# DUF2513 domain-containing protein: a minibinder, one substitution at a time

The target is a DUF2513 domain-containing protein from Brucella, shown here as a sequence that may be only one of its domains.

Target sequence: MKLEIDLMRDLLLHIEESASDPISSLTDIVIPSWSKEQIDYHVLQAQEAGFLQAHIDTMPMPEDPMRIEVHYEVMRLTFAGHEFLSAIRQPKHWKVIKSGAKGLGLASLSAIGSFAQAYAKSQIEKHFGVQI

Starting minibinder: MLTEEEKFYYADYYFDNKQYQELPAGRLISREERERLAREVVRRSRGARTRSEVIRVGRRIFRRYLAR

Predicted structure:
């Protein structure tokens, strides 16, 4: 299953918006642009990246043991999840970040996150005109 | 809608997989104990309509089992 960074952004935004109730958790997330299988894979990837406070179980599908079932309860974004999302939230910045990441051949969430944070820092420095 | 037989199957399948993922070899769950846990999942999942709902009940029971 391929990592789709647009899906990751859509997923984190969805969780942030939907996780307003401190008692409930999100299961069976639906985002119209993406399939269930893609969403489930990205929930797993987001937790492995440290972006989610969640419980996730994986196991082979009974019908096809070569495939993995993902069962999750997502409570909220972690601090790291919020920081990652903050760097990519604005559409104008996200467009630049995606283009730059593609041009640099960045393929992991860690690499893309680091690039996004560096971009955000550069915008702050540019806005103030000097380092100090 | 899930039948009791389907719930039992998914619960037993879950415990079989999770024991190999989370227990050392000397602590694997006997078949008799796994079936007992699966029956408990069936009792606690009367309203479940999906496999995921059954598995989430199974997770809670398995964590309680691990805490023993």
């Amino acid at each position: 299953m391929k990592l789709e960074i647009d899906l990751m952004r859509d997923l984190l935004l969805h969780i942030e918006e939907s996780a307003s109730d401190p008692i409930s958790s999100l299961t069976d997330i639906v985002i119209p642009s993406w399939s269930k299988e893609q969403i489930d894979y990205h929930v797993l990837q987001a937790q492995e990246a440290g972006f989610l406070q969640a419980h996730i179980d994986t196991m082979p599908m009974p019908e096809d043991p070569m495939r993995i079932e993902v069962h999750y309860e997502v409570m909220r974004l972690t601090f790291a999840g919020h920081e990652f999302l903050s760097a990519i939230r604005q559409p104008k910045h996200w467009k630049v970040i995606k283009s730059g990441a593609k041009g640099l051949g960045l393929a992991s969430l860690s690499a893309i996150g680091s690039f996004a944070q560096a971009y955000a820092k550069s915008q702050i420095e540019k806005h103030f005109g000097v380092q100090i | 809608m899930l039948t009791e037989e389907e719930k039992f199957y998914y619960a037993d399948y879950y415990f079989d997989n999770k024991q190999y993922q989370e227990l050392p070899a000397g602590r694997l769950i006997s078949r008799e104990e796994r079936e007992r846990l699966a029956r408990e999942v069936v009792r606690r999942s009367r309203g479940a309509r999906t496999r995921s709902e059954v598995i989430r009940v199974g997770r809670r029971i398995f964590r309680r089992y691990l805490a023993r």

Every structure and every binding effect described here comes from computation; none has been measured in a laboratory.

## R51H

Arg51 sits on the binder's helix 3. In the starting design, which is the first current lead, it packs against the target's Pro62, Glu69 and His71 and forms salt bridges with the target's Glu63 and Glu69. The substitution puts histidine there. Can a smaller ring, mostly uncharged at neutral pH, do arginine's job?

Prediction: the mutant is a far poorer predicted binder, and the current lead stays as it is. The model no longer settles on a trustworthy arrangement, so no new contacts can be read. A likely reason is the loss of a full positive charge facing two glutamates.

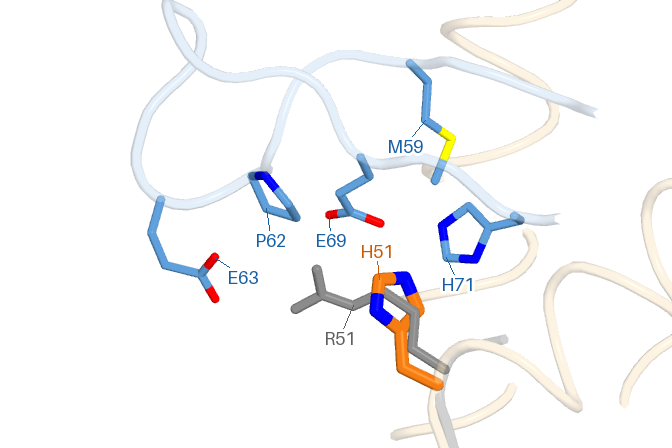
Close-up of R51H, with the old side chain in gray, the new one in orange and the target's Met59, Pro62, Glu63, Glu69 and His71 in blue. Here and below, any dashes link polar atoms that lie close in one sampled model; the text counts only contacts that most of the models share.

## R63Q

Arg63 lies further along helix 3, near the end of the chain. In the current lead it has no lasting contact with the target. Glutamine removes its charge but keeps a polar side chain. Does a residue that touches nothing still matter?

Prediction: predicted binding is essentially unchanged, and the substitution is not carried forward. Gln63 makes no lasting contact either, which fits the flat result.

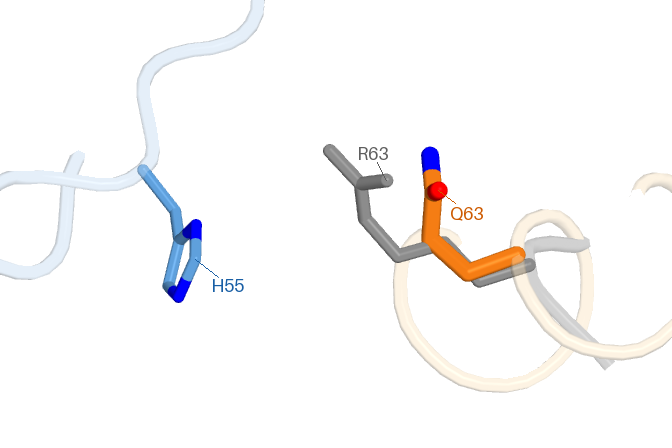
Close-up of R63Q, with the target's His55 drawn.

## S52R

Ser52, next to Arg51 on helix 3, is small and polar, and it hydrogen-bonds to the target's His71. The substitution replaces it with arginine, which is long and positively charged. Is there a gain in reaching further?

Prediction: S52R is predicted to destabilize the complex severely, so the current lead keeps its serine. Again the model gives no dependable placement from which to read contacts. The inference is one of size: a spot served by a small side chain may have no room for a much larger one.

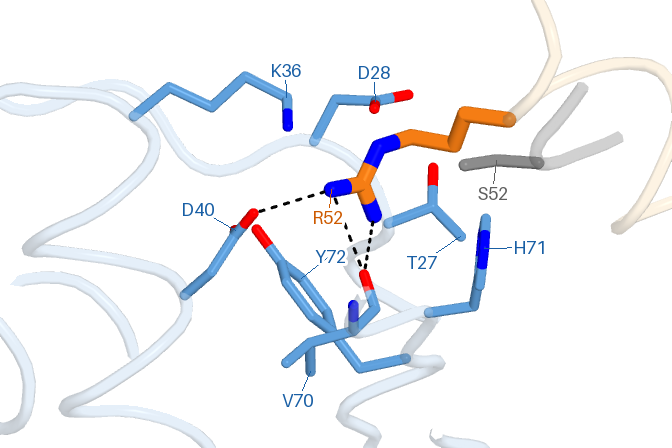
Close-up of S52R, with the target's Thr27, Asp28, Lys36, Asp40, Val70, His71 and Tyr72 drawn.

## R59K

Arg59, also on helix 3, hydrogen-bonds to the target's His55, packs on His55 and Asp57, and forms a salt bridge with the target's Glu73. Lysine keeps the positive charge. Is charge all that this position needs?

Prediction: the swap is predicted to diminish binding drastically, and Arg59 remains in the current lead. No reliable pose emerges for the mutant. Since both residues are positively charged, charge alone seems not to be enough; arginine's larger head group, which can form more hydrogen bonds, probably matters here.

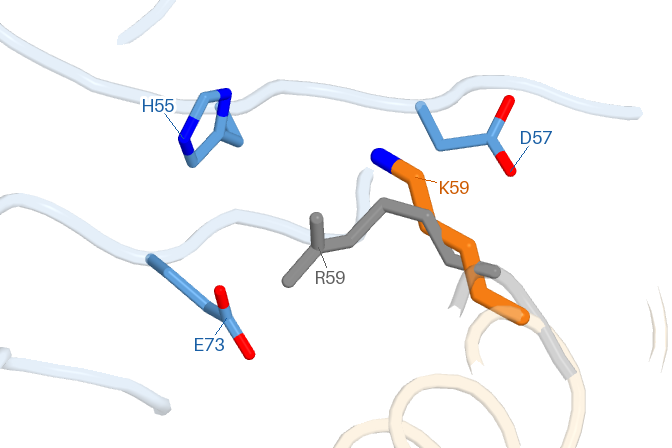
Close-up of R59K, with the target's His55, Asp57 and Glu73 drawn.

## Y20H

Tyr20 is on helix 1 and has no lasting contact with the target. Histidine is smaller and more polar. What should one expect from a substitution away from the interface?

Prediction: the mutant is a better predicted binder and becomes the current lead. His20 still does not touch the target. Elsewhere, the binder's Lys18 now packs on the target's Asp57, and the binder's Glu22 is no longer close to that same aspartate, a pairing of like charges. Those shifts are favorable, but the contacts do not show how position 20 would cause them.

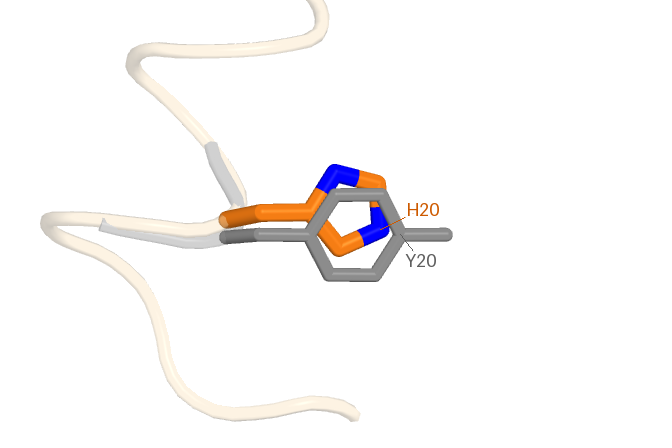
Close-up of Y20H, where no target residue is near enough to be drawn.

## Y13L

Tyr13, on helix 1, packs on the target's Met59, Pro60 and Pro62, and its side chain hydrogen-bonds to the backbone of Pro60. Leucine is still greasy but has neither ring nor hydroxyl. Is greasiness sufficient?

Prediction: predicted binding is reduced, and the lead retains Tyr13. Leu13 still packs on Met59 and Pro62 but loses both the packing and the hydrogen bond at Pro60. Two contacts appear elsewhere, from the binder's Asn17 to the backbone of the target's Thr58 and from Arg59 to Asp57, without rescuing the mutant. Leucine cannot form a side-chain hydrogen bond, which probably explains part of the loss.

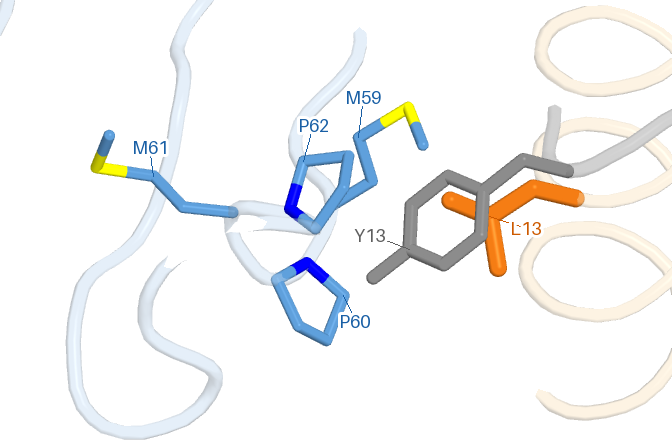
Close-up of Y13L, with the target's Met59, Pro60, Met61 and Pro62 drawn.

## Y9E

Tyr9, near the start of helix 1, packs on the target's Pro62. Glutamate trades that aromatic ring for a negative charge. How costly is it to lose this contact?

Prediction: predicted binding is about the same, and the current lead does not change. Glu9 has no lasting contact. The neighboring Tyr10, however, now packs on Pro62 and hydrogen-bonds to the target's Glu69, while Arg51 loses its packing on both of those residues. One aromatic side chain may be standing in for another.

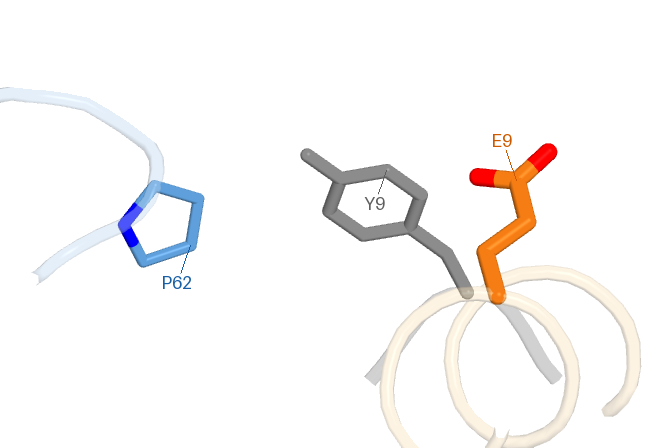
Close-up of Y9E, with the target's Pro62 drawn.

## I55V

Ile55, on helix 3, packs on the target's Met59 and His71. Valine is the same kind of side chain, only slightly smaller. Can so modest a trim make any difference?

Prediction: I55V is predicted to stabilize the complex, and it joins Y20H in the current lead. Val55 packs on His71 and Asp57 instead of His71 and Met59. Around it, Tyr10 gains packing on Pro62 and hydrogen bonds to the target's Glu69 and His71. In exchange, Tyr9 leaves Pro62, Arg51 no longer packs on Glu69, and Arg59 gives up its hydrogen bond to His55. The new Tyr10 contacts may help, but with so many changes at once the cause stays uncertain.

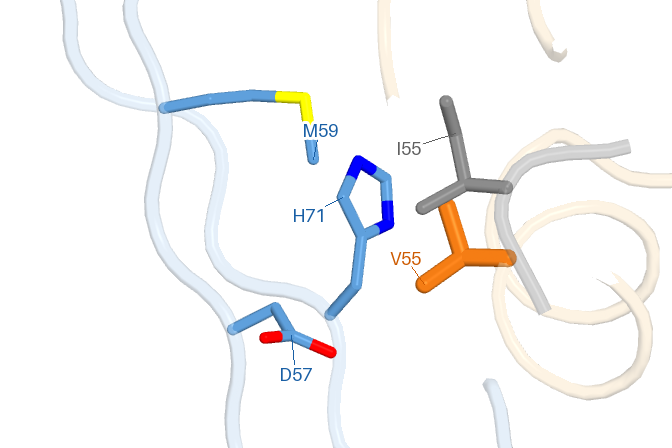
Close-up of I55V, with the target's Asp57, Met59 and His71 drawn.

## R51F

Arg51 is up for substitution again, now in the new lead, where it holds salt bridges with the target's Glu63 and Glu69. Phenylalanine offers a greasy aromatic ring, and proline and methionine lie close by. Would a ring serve better than a charge?

Prediction: the mutant is a much poorer predicted binder, and Arg51 stays. Its pose cannot be trusted, so new contacts go unreported. Like histidine before it, phenylalanine lacks a full positive charge to set against the two glutamates, the likeliest common reason.

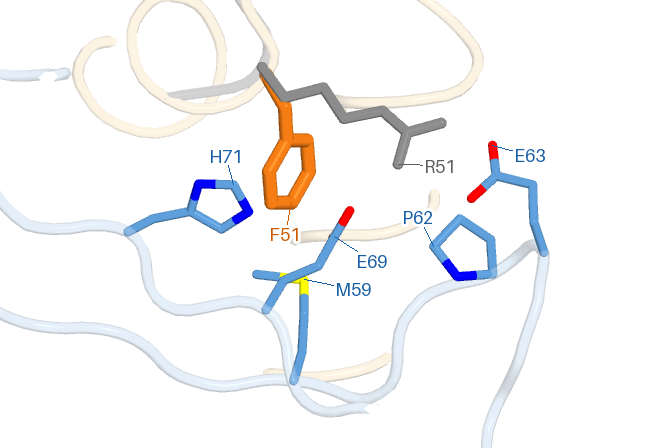
Close-up of R51F, with the mutant laid onto the earlier design's pose and the target's Met59, Pro62, Glu63, Glu69 and His71 drawn.

## N17W

Asn17, on helix 1, packs on the target's Met59. The substitution installs tryptophan, the largest of the natural side chains. Does this part of the surface welcome bulk?

Prediction: predicted binding is improved, and N17W enters the current lead. Trp17 packs on both Met59 and Pro60 and hydrogen-bonds to the backbone of Thr58. Tyr9 returns to Pro62, and Tyr10 packs on Met59 and His71. Three hydrogen bonds disappear: Tyr14 to Asp57, Gln21 to the backbone of Thr58, and Ser52 to Asp28. A broad aromatic surface against methionine and proline plausibly outweighs them.

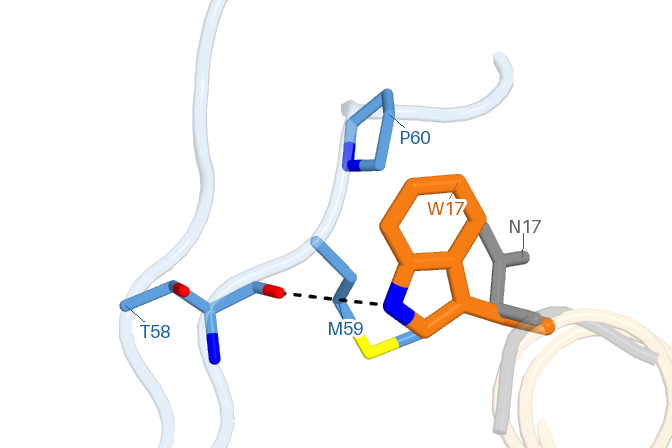
Close-up of N17W, with the target's Thr58, Met59 and Pro60 drawn.

## Y10H

Tyr10, on helix 1, now packs on the target's Met59, Pro62 and His71 and hydrogen-bonds to Glu69 and His71. Histidine is also an aromatic, polar residue, but a smaller one. Is it close enough?

Prediction: this substitution is predicted to diminish binding greatly, so the current lead keeps Tyr10. His10 has no lasting contact with the target. Tyr14 regains its hydrogen bond to Asp57, and Arg51 packs on Met59 and Pro62, yet Thr50 loses its contacts with Asp28 and Ser52 its packing on His71. Histidine's smaller size probably leaves it short of what tyrosine reaches.

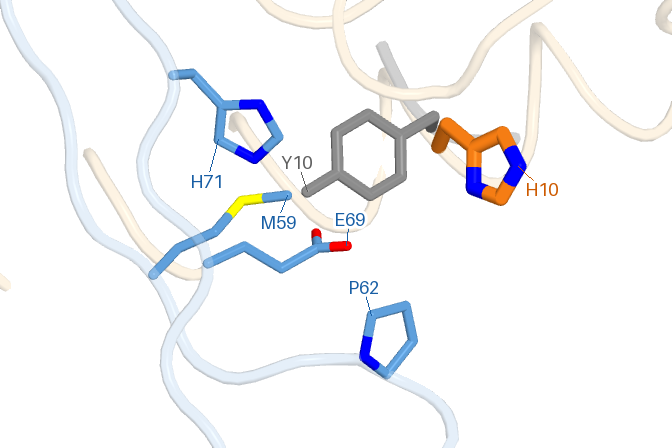
Close-up of Y10H, with the target's Met59, Pro62, Glu69 and His71 drawn.

## R60M

Arg60, on helix 3, forms a salt bridge with the target's Glu73. Methionine has no charge and cannot replace it. Must the prediction suffer?

Prediction: predicted binding is roughly unchanged, and the lead is kept. Met60 makes no lasting contact. In the lead, Arg59 also forms a salt bridge with Glu73, so the contribution of Arg60 may be largely redundant.

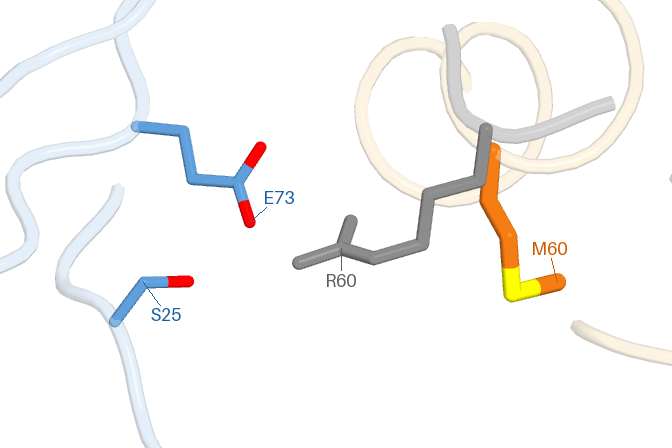
Close-up of R60M, with the target's Ser25 and Glu73 drawn.

## R63Q, in the new lead

The same substitution met a residue without contacts earlier. Now Arg63 packs on the target's His55 and hydrogen-bonds to it. Does the answer change once there is something to lose?

Prediction: the mutant comes out about level with the current lead, which stays in place. Gln63 loses both contacts. Arg59 also packs on His55 in the lead, so the contribution of Arg63 there may be minor.

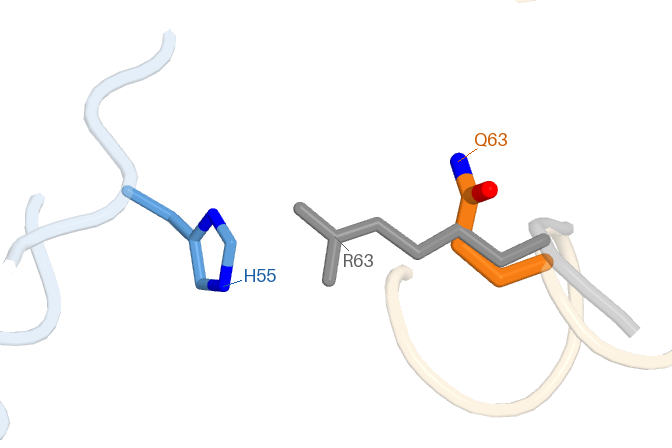
Close-up of R63Q in the later lead, with the target's His55 drawn.

## R60E

Arg60 still has its salt bridge with the target's Glu73. Glutamate reverses the charge and so sets like against like. Is that worse than simply removing the charge?

Prediction: here too, predicted binding hardly moves, and nothing is carried forward. Glu60 has no lasting contact, not even a recorded clash of charge with Glu73. As with methionine, the position appears to contribute little.

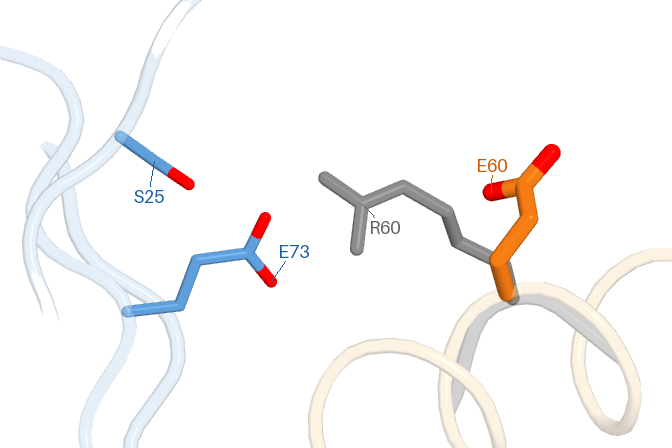
Close-up of R60E, with the target's Ser25 and Glu73 drawn.

## T50V

Thr50 lies in the loop just before helix 3. It packs on the target's Asp28 and hydrogen-bonds to it. Valine has nearly the same shape but no hydroxyl. How much can one small polar group matter?

Prediction: T50V is a far poorer predicted binder, and threonine stays in the lead. The whole pose shifts: Val50 now packs on the target's Phe128, while Tyr10 loses its packing on Met59 and its hydrogen bonds to Glu69 and His71. Valine cannot hydrogen-bond to Asp28 through its side chain, which may loosen the original placement.

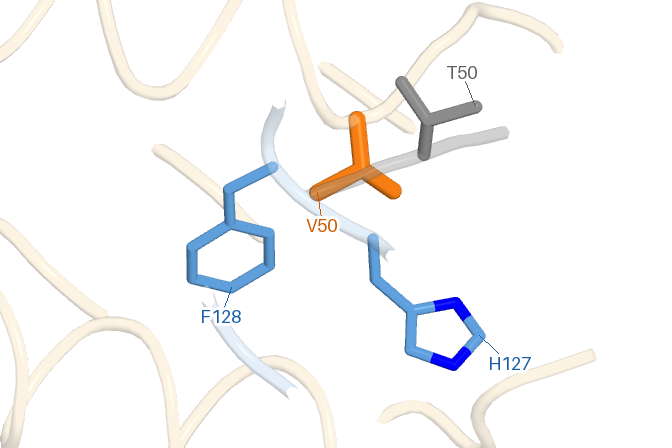
Close-up of T50V, with the old binder laid onto the new pose and the target's His127 and Phe128 drawn.

## Y14R

Tyr14, on helix 1, packs on the target's Asp57 and Met59. Arginine could pair its positive charge with that aspartate. Is a salt bridge worth an aromatic ring?

Prediction: the mutant is predicted to destabilize the complex badly, and the current lead stands. Arg14 does form the salt bridge with Asp57 and still packs on Met59. Arg51, Val55 and Arg56 gain contacts as well, but Tyr10 loses His71 and Thr50 loses Asp28. The new charge pair evidently does not compensate in the model, perhaps because the aromatic surface is missed.

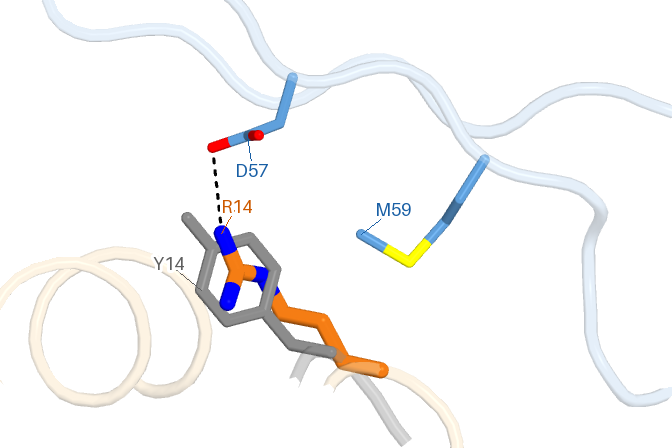
Close-up of Y14R, with the target's Asp57 and Met59 drawn.

## The final design

The best design overall is the last lead, which carries Y20H, I55V and N17W. It is a far better predicted binder than the starting design.

Final minibinder: MLTEEEKFYYADYYFDWKQHQELPAGRLISREERERLAREVVRRSRGARTRSEVVRVGRRIFRRYLAR

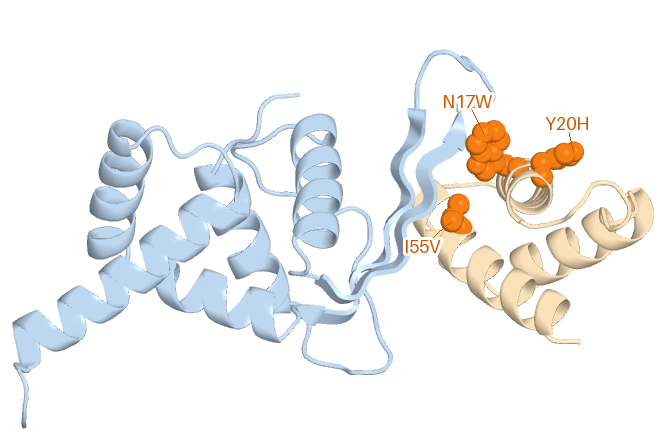
The whole final complex, with the target in pale blue, the binder in pale orange and the side chains that differ from the start as orange spheres.

## What this target wants from a binder

The predictions favor an aromatic face on helix 1, laid against the target's Met59, Pro60 and Pro62. Tyr10, Tyr13 and Tyr14 are best kept as tyrosines: every replacement tried there lowers the prediction, even one that adds a salt bridge. Position 17 favors a large aromatic, tryptophan, over asparagine. Position 9 is more forgiving, at least in the earlier lead where it was tested.

Helix 3 and the loop before it need more exact chemistry. Position 51 calls for arginine opposite Glu63 and Glu69, since neither histidine nor phenylalanine suffices. Position 59 also wants arginine, and lysine's charge alone falls short. Position 52 should stay small and polar, and position 50 should keep threonine's hydroxyl near Asp28. At position 55, valine is favored over isoleucine, though the reason is unclear.

Positions 60 and 63 tolerate change, even when a visible contact disappears. Position 20 favors histidine over tyrosine without touching the target, a reminder that contacts do not explain everything. What to avoid, then, is trimming the central tyrosines, removing the charge at position 51, or crowding position 52.